Binder design notes: a two-helix minibinder against a cyanobacterial DUF4332 domain

The site poses a mixed chemical problem. Its middle is greasy, built from A68, L69, Y72, L96 and L100 on the target's helices. Around that lie charged residues, with R46 and K49 on one side and E63 and E65 on another, and loops carrying H7, F8 and the stretch from G102 to P108, where backbone polar groups are open to bonding. A binder has to cover the grease without leaving the charges and backbone groups unanswered.

The target is a DUF4332 domain-containing protein from Cyanobacteriota, and the sequence used may be one domain of it.

Target sequence: MLVLPSHFSAEQSQLNQAGLNDWPSLAAQSDLALRRLARCGASEQRLIKLRGQARLISELGLEPEQAALLLYAGIASAAGLAEASPQQLLRQLGRLQRSLTGSAVATPDSTQVRAWIAAARRATGRPPN

The binder is a 70-residue minibinder. Its helix 1 lies over the greasy middle and the charged flanks, while helix 2 runs along the loop from A104 to A106 and the nearby T101.

Starting binder sequence: NEKLTKSGAAKLLRRKRDEYILDTMVAMIAYLEQLLKKNPNDRELRRQIKQFRKKFDDFKKFVEKRRKQQ

Computed backbone of the complex, before any changes:
């Protein structure tokens, strides 16, 4: 079931009215469909981000909160995550945290980040050269 | 689409940046709250979430005030 933070209530309302009540159905929406949903306070830019979150959830089995964090850290796809350096992703997450909070707060650790990258590599399967 | 002056372009970029910052804060808070659910006795995490929610509320109010003063 697709339940967004109250901050995205306008987007949630448009998704509900369109019958898009789960992450896989949002992940499947075209750019045109999202543009048509950007009304009554709903933002096209936010809907595009939410589709990216939905795609990460669907492709990798991530929790919605994990997918959102990765998205705002600059990971837009399973392919992008599969190619990420664990060290660089940890630095990106750390920069995001510090820029927003000004202090150390809990962030994904090395083990979690490596697990996410491994899941992305499995999901995107790379044939030998 | 409307013509953008130099001042108008700067205001648009600021609004998009403010929106991005607010949306990113929401994502971070949601992630931290998910961690707290998995470890409800983590007092330090609970304290950090409370502080960050206050930062979010203050910034949101600041953004809303700026928009009304344009």
């Amino acid at each position: 079931m697709l339940v967004l933070p109250s901050h995205f209530s306008a987007e949630q309302s448009q998704l509900n009215q369109a019958g898009l009540n789960d992450w896989p159905s949002l992940a499947a929406q075209s750019d045109l469909a999202l543009r048509r949903l950007a009304r009554c306070g709903a933002s096209e830019q936010r809907l595009i981000k939410l589709r990216g979150q939905a795609r990460l959830i669907s492709e990798l089995g991530l929790e919605p909160e994990q997918a959102a964090l990765l998205l705002y850290a600059g990971i837009a796809s399973a392919a992008g995550l599969a190619e990420a350096s664990p060290q660089q992703l940890l630095r990106q997450l750390g920069r995001l945290q510090r820029s927003l909070t000004g202090s150390a707060v809990a962030t994904p650790d090395s083990t979690q980040v490596r697990a996410w990258i491994a899941a992305a590599r499995r999901a995107t399967g790379r044939p030998p050269n | 689409n409307e013509k953008l002056t130099k001042s108008g372009a700067a205001k648009l970029l600021r609004r998009k940046r403010d929106e991005y910052i607010l949306d990113t804060m929401v994502a971070m808070i949601a992630y931290l709250e998910q961690l707290l659910k998995k470890n409800p006795n983590d007092r330090e995490l609970r304290r950090q979430i409370k502080q960050f929610r206050k930062k979010f509320d203050d910034f949101k109010k600041f953004v809303e005030k700026r928009r009304k003063q344009q």

Every structure and outcome here was computed, not measured, and the predicted effects on binding may be wrong. Each round tested one or more changes on the working design, which was replaced only when a variant was predicted to be better.

Round 1. The variant with L to Y at position 22 and A to Q at position 27, both on helix 1, had a predicted affinity far below that of the working design, which was kept. Y22 gained a firm contact with the target's H7, and Q27 added F8 to A27's contacts with A68 and Y72. Elsewhere, T24 lost L96 and Y31 lost Q66 and P108. Perhaps the longer, polar Q27 suited this greasy spot less well than alanine.

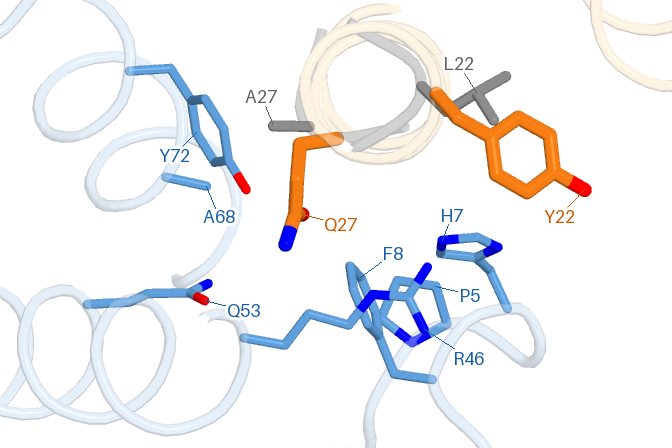
The changes A to Q at position 27 and L to Y at position 22, with the old side chains in gray, the new ones in orange and target residues including H7, F8, A68 and Y72 in blue. Throughout, dashed lines are the polar contacts of just the one model drawn; a bond that most other predictions lack is treated as absent in the text.

Round 2. The binder with D to Q at position 23 and T to W at position 24 was a predicted hit comparable to the working design, which stayed in place. D23 had bonded to H7 and paired its charge with R46; Q23 lost that pairing but formed a hydrogen bond to Y72. W24 kept Y72 and L96 but lost L100. The new bond may have offset part of the lost charge pairing.

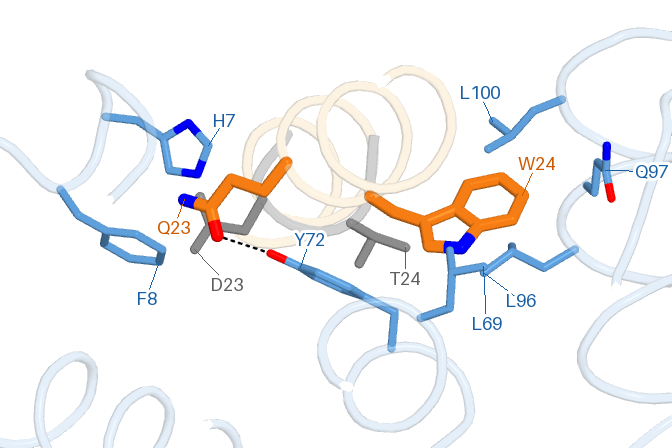
D to Q at position 23 and T to W at position 24, drawn with target residues H7, Y72, L96 and L100 among others.

Round 3. D to E at position 23 and L to F at position 45 were evaluated together for their effect on binding, and the predicted call was strongly unfavorable; neither was carried forward. E23 kept the salt bridge with R46, added one with K49 and bonded to Y72, though it lost F8. On helix 2, F45 made a fuller contact with A106 than L45 had. These contacts don't account for so large a drop.

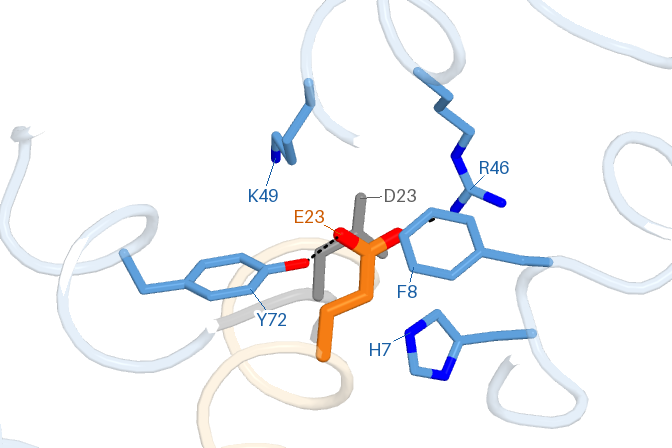
D to E at position 23, beside the target's H7, F8, R46, K49 and Y72.

Round 4. The variant with E to P at position 19, M to T at position 25, A to E at position 30 and F to V at position 56 was predicted to bind far more weakly than the working design, which remained. M25 had rested against L100, while the other three had only slight contacts, with S43 and R46, E65, and H7 respectively. The model gave no reliable placement for the variant. Proline tends to break helices, which may have contributed.

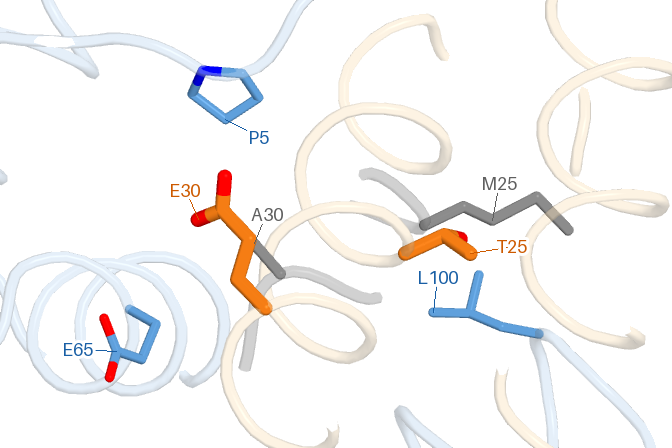
A to E at position 30 and M to T at position 25, with the target's P5, E65 and L100.

Round 5. The binder with K to R at position 16, A to G at position 27, Y to H at position 31 and Q to Y at position 48 was a much weaker predicted hit than the working design, so nothing changed. Y31 had covered E65, Q66, L69 and P108, and Q48's side chain had bonded to the backbone of A104 and A106. No trustworthy pose came back to show what replaced them. Glycine makes a helix more flexible, a possible factor at position 27.

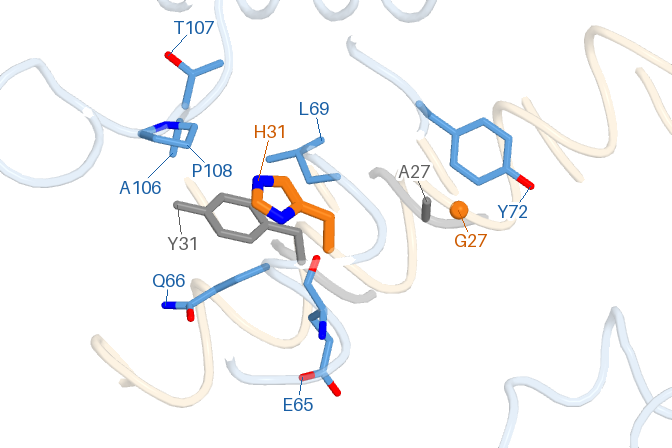
Y to H at position 31 and A to G at position 27, laid onto the earlier design's pose near E65, L69, Y72 and P108.

Round 6. M to E at position 28 and Q to H at position 48 were evaluated for their effect on binding, and the predicted call was strongly unfavorable, leaving the working design as it was. M28 had sat against L96 and Q97, and Q48 had held the loop backbone at A104 and A106. The variant's pose was too uncertain to read. A likely problem is the negative charge that E28 would bring to greasy L96.

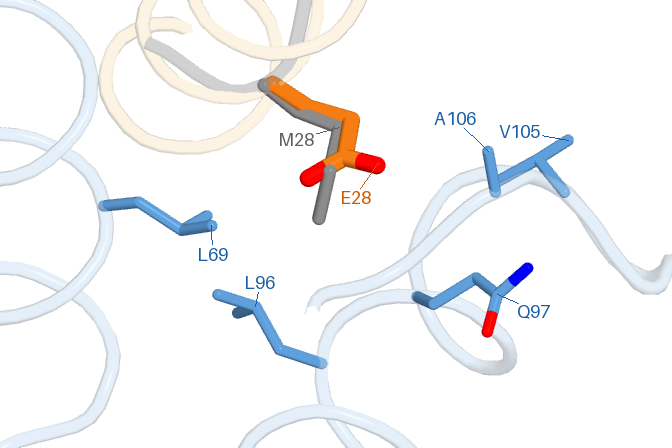
M to E at position 28, laid onto the earlier design's pose around L69, L96 and Q97.

Round 7. The variant with V to A at position 26, Q to L at position 48, F to T at position 52 and K to R at position 60 had a predicted affinity about equal to that of the working design, which was kept. A26 lost P5 and most of its contact with H7. L48 gave up the backbone bonds for contacts with T101 and S103, and T52 kept T101 but not L100. Q51 newly bonded to the backbone of T101, which may have repaid some of the loss.

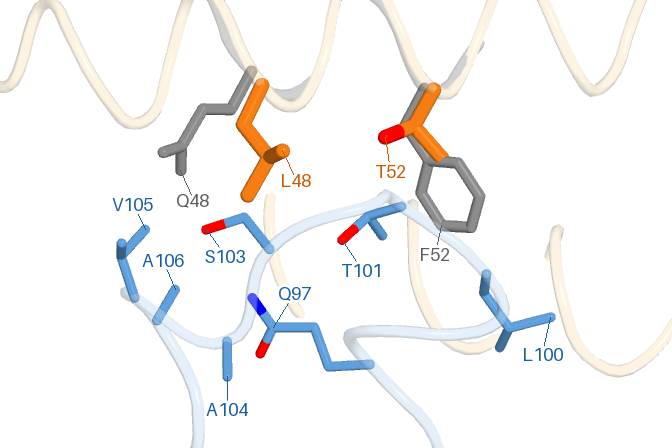
Q to L at position 48 and F to T at position 52, near the target's L100, T101, S103, A104 and A106.

Round 8. The binder with L to I at position 22, M to Q at position 25, L to E at position 32 and K to S at position 60 was a plainly weaker predicted hit than the working design, which held its place. Q25 kept only a trace of M25's contact with L100, and E32 only light contact with A106, V105 and Q97. Swapping greasy side chains for polar or charged ones probably weakened the fit at these two positions.

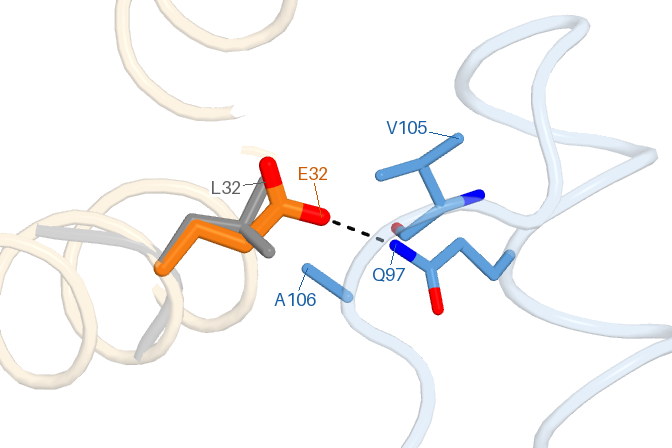
L to E at position 32, beside the target's Q97, V105 and A106.

Round 9. I to M at position 21, Q to M at position 48, K to V at position 55 and F to W at position 56 were evaluated together, and the predicted call was strongly unfavorable; all four were dropped. Before the change, the side chains of Q48 and K55 had bonded to loop backbone, at A104 and A106 and at T101. The new pose was unreliable. Neither methionine nor valine can make such side-chain hydrogen bonds in the ordinary way, a plausible part of the loss.

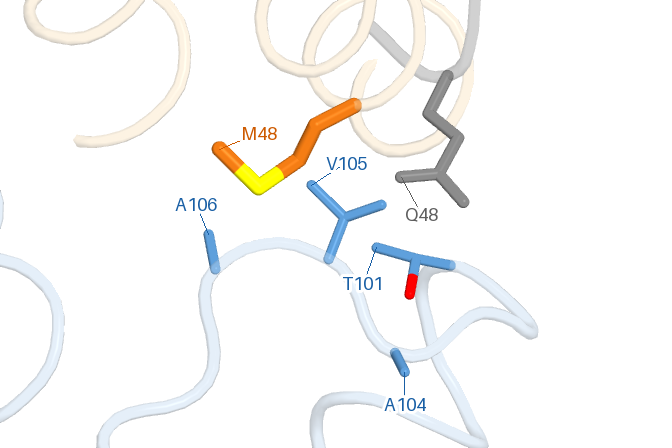
Q to M at position 48, near T101, A104, V105 and A106 of the target.

Round 10. The variant with T to A at position 24 and F to L at position 52 was predicted to bind better than the working design, and it became the new one. A24 kept Y72 and L100 but lost L96, while L52 kept T101 and lost L100. F56, itself unchanged, now pressed against H7. The gain can't be assigned to either change, and the contacts explain it only weakly.

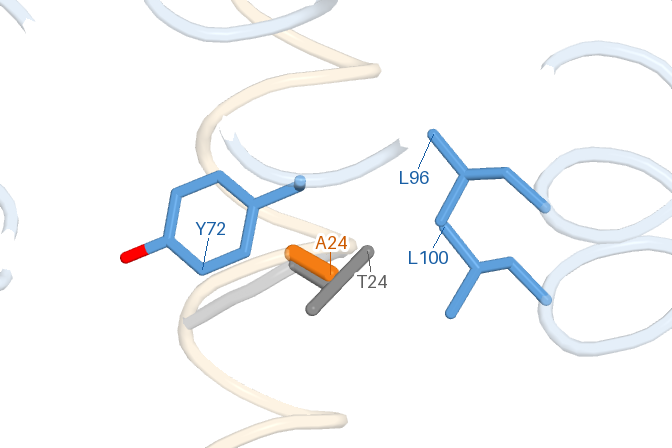
T to A at position 24, facing the target's Y72, L96 and L100.

Round 11. The binder with L to G at position 22, Y to H at position 31, L to S at position 52 and F to M at position 56 was a much weaker predicted hit than the working design, so both changes from round 10 stood unaltered. H31 kept L69 but lost E65, Q66 and P108. S52 still touched T101, while M56 lost H7. The smaller ring of histidine may cover less of the surface that Y31 had spanned.

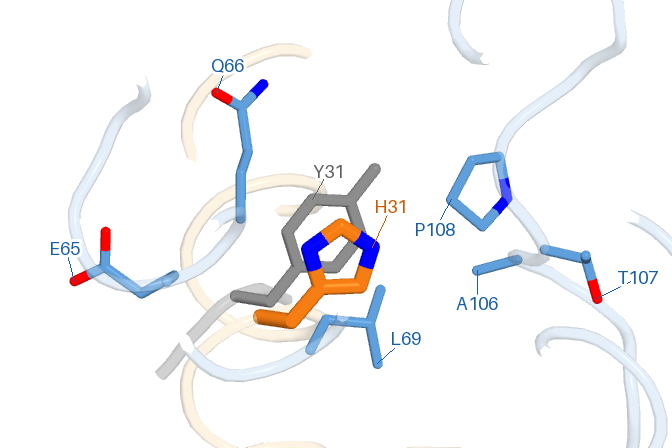
Y to H at position 31, with the target's E65, Q66, L69 and P108 among the residues drawn.

Round 12. Y to F at position 20, D to F at position 23, Y to I at position 31 and F to L at position 56 were evaluated as a set, and the predicted call was strongly unfavorable, so the working design was retained. Y20 had bonded to the backbone of Y72, D23 had paired with R46, and F56 had met H7. The model could not place the variant dependably. Isoleucine at position 31 lacks tyrosine's broad ring, which may have cost coverage.

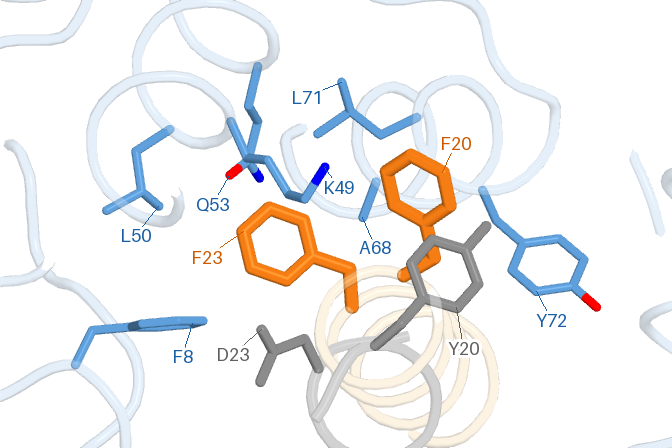
D to F at position 23 and Y to F at position 20, near the target's F8, K49, A68 and Y72.

Round 13. The variant with A to R at position 9, E to D at position 19, Y to N at position 20 and M to L at position 28 had a better predicted affinity than the working design and replaced it. R9, like A9, had no steady contact with the target. D19 kept the salt bridge with R46 and sat closer against it. N20 still touched Y72 but lost the backbone bond, and L28 kept Q97 and L100 but not L69 or L96. The contacts don't show which change helped.

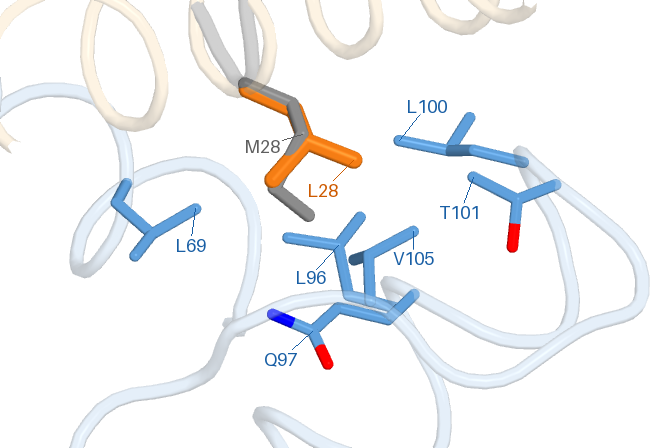
M to L at position 28, with the target's L69, L96, Q97 and L100 among its neighbors.

Round 14. The binder with N to R at position 20, D to R at position 23, A to V at position 27 and A to G at position 30 was a much weaker predicted hit than the working design, which was left alone. R23 kept H7 but lost F8, Y72 and the salt bridge with R46, and D19 lost its own salt bridge there. V27 added L69 to A68 and Y72. Placing positive R23 near positive R46 is a likely source of repulsion.

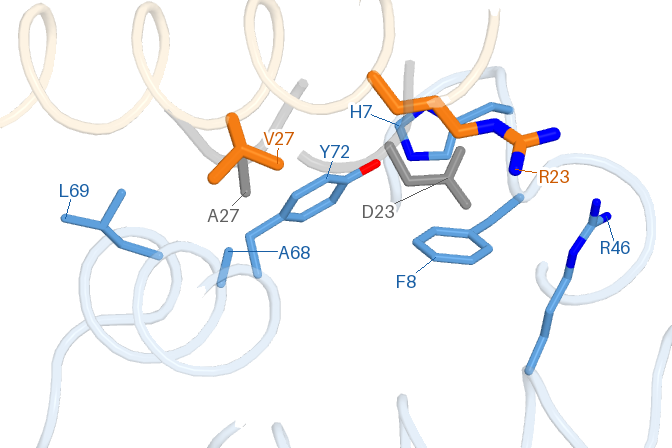
D to R at position 23 and A to V at position 27, near H7, R46, A68, L69 and Y72 of the target.

Round 15. K to H at position 16 and L to Y at position 35 were evaluated for their effect on binding, and the predicted call was neutral; the working design was not replaced. H16 still touched Q45 but lost the bond that K16's backbone had made to it. Y35 reached T107, and Y31 gained a hydrogen bond to the same residue, while L32 lost A106. Gains and losses may roughly have balanced.

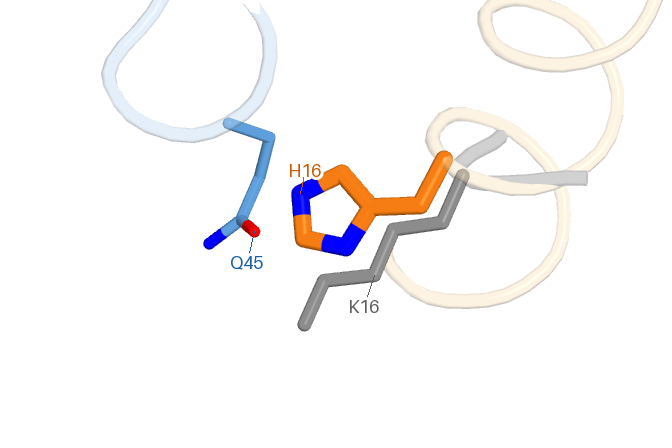
K to H at position 16, beside Q45 of the target.

Round 16. The variant with Y to V at position 31 and Q to F at position 48 had a predicted affinity plainly below that of the working design, which stayed. V31 kept E65 and L69 but lost P108. F48 kept V105 and gained T101, but gave up the bonds to the backbone of A104 and A106. Valine is much smaller than tyrosine, so lost coverage at position 31 may be part of the reason.

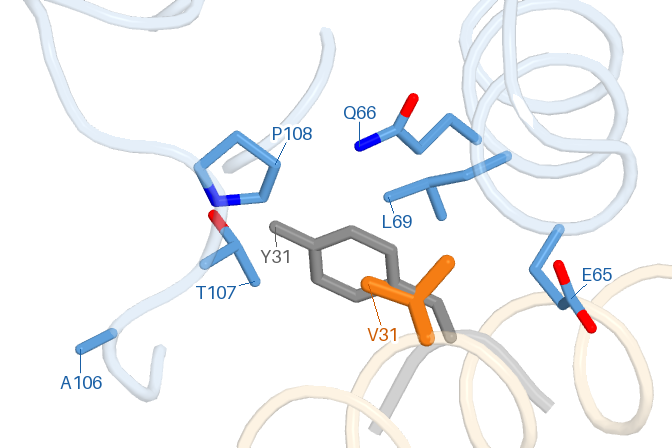
Y to V at position 31, shown against the target's E65, L69, T107 and P108.

Round 17. The binder with D to R at position 23, A to V at position 24, V to F at position 26 and A to E at position 30 was a far weaker predicted hit than the working design, and none of it was kept. D23 had paired with R46, A24 had sat against Y72 and L100, and V26 against P5 and H7. The new pose could not be trusted. As in round 14, like charges at R23 and R46 may have played a part.

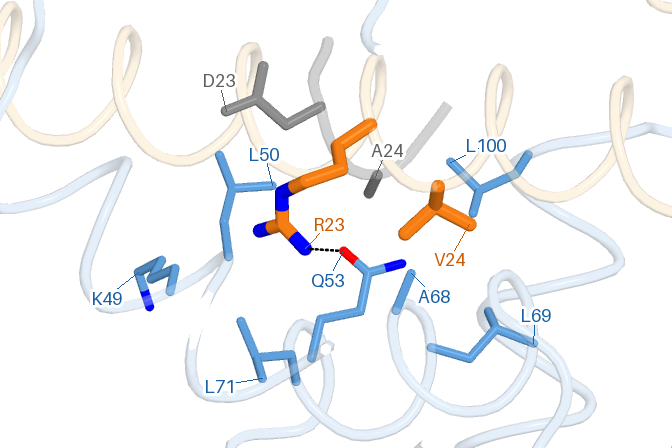
D to R at position 23 and A to V at position 24, near the target's K49, A68, L69 and L100.

The best design overall was therefore the one from round 13, predicted to bind better than the start. It carries R9, D19, N20, A24, L28 and L52.

Final binder sequence: NEKLTKSGRAKLLRRKRDDNILDAMVALIAYLEQLLKKNPNDRELRRQIKQLRKKFDDFKKFVEKRRKQQ

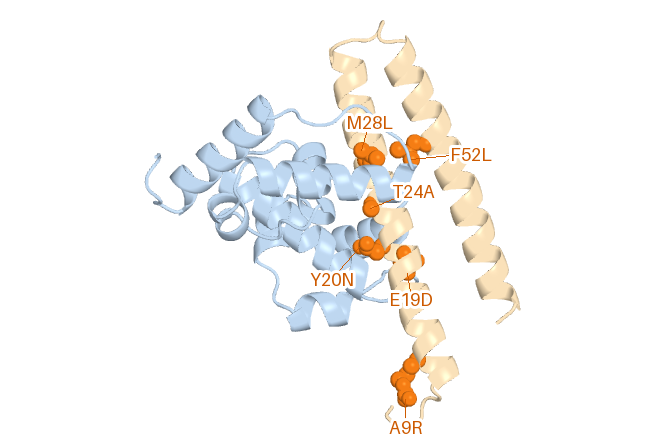
The whole final complex, with the target in pale blue, the binder in pale orange and the side chains that differ from the start as orange spheres.

What this target wants from a binder

For the greasy middle, the predictions favor a helix with small or greasy side chains: A24 and A27 against Y72, and M25 and L28 against L100. Charge at position 28 and polar groups at 25 came with losses. Tyrosine looks best at position 31, where it spans E65, L69 and P108; histidine, isoleucine and valine all appeared in weaker variants, though never alone.

Facing R46, the predictions favor acids at positions 19 and 23. Arginine at 23 fell far behind both times, but glutamine there was tolerated once, so the salt bridge may not be essential, and glutamate's poor showing came alongside another change.

Along the loop, Q48 and K55 suit the exposed backbone of A104, A106 and T101. The evidence is firmer for caution than for a rule, since leucine at 48 once broke even in a group of four. Leucine at 52 and phenylalanine at 56 belong to the best design, and every replacement tried at 56 came in a much weaker group. The predictions also advise against proline at 19 and changes to A30, again with the caveat that these were never tested singly.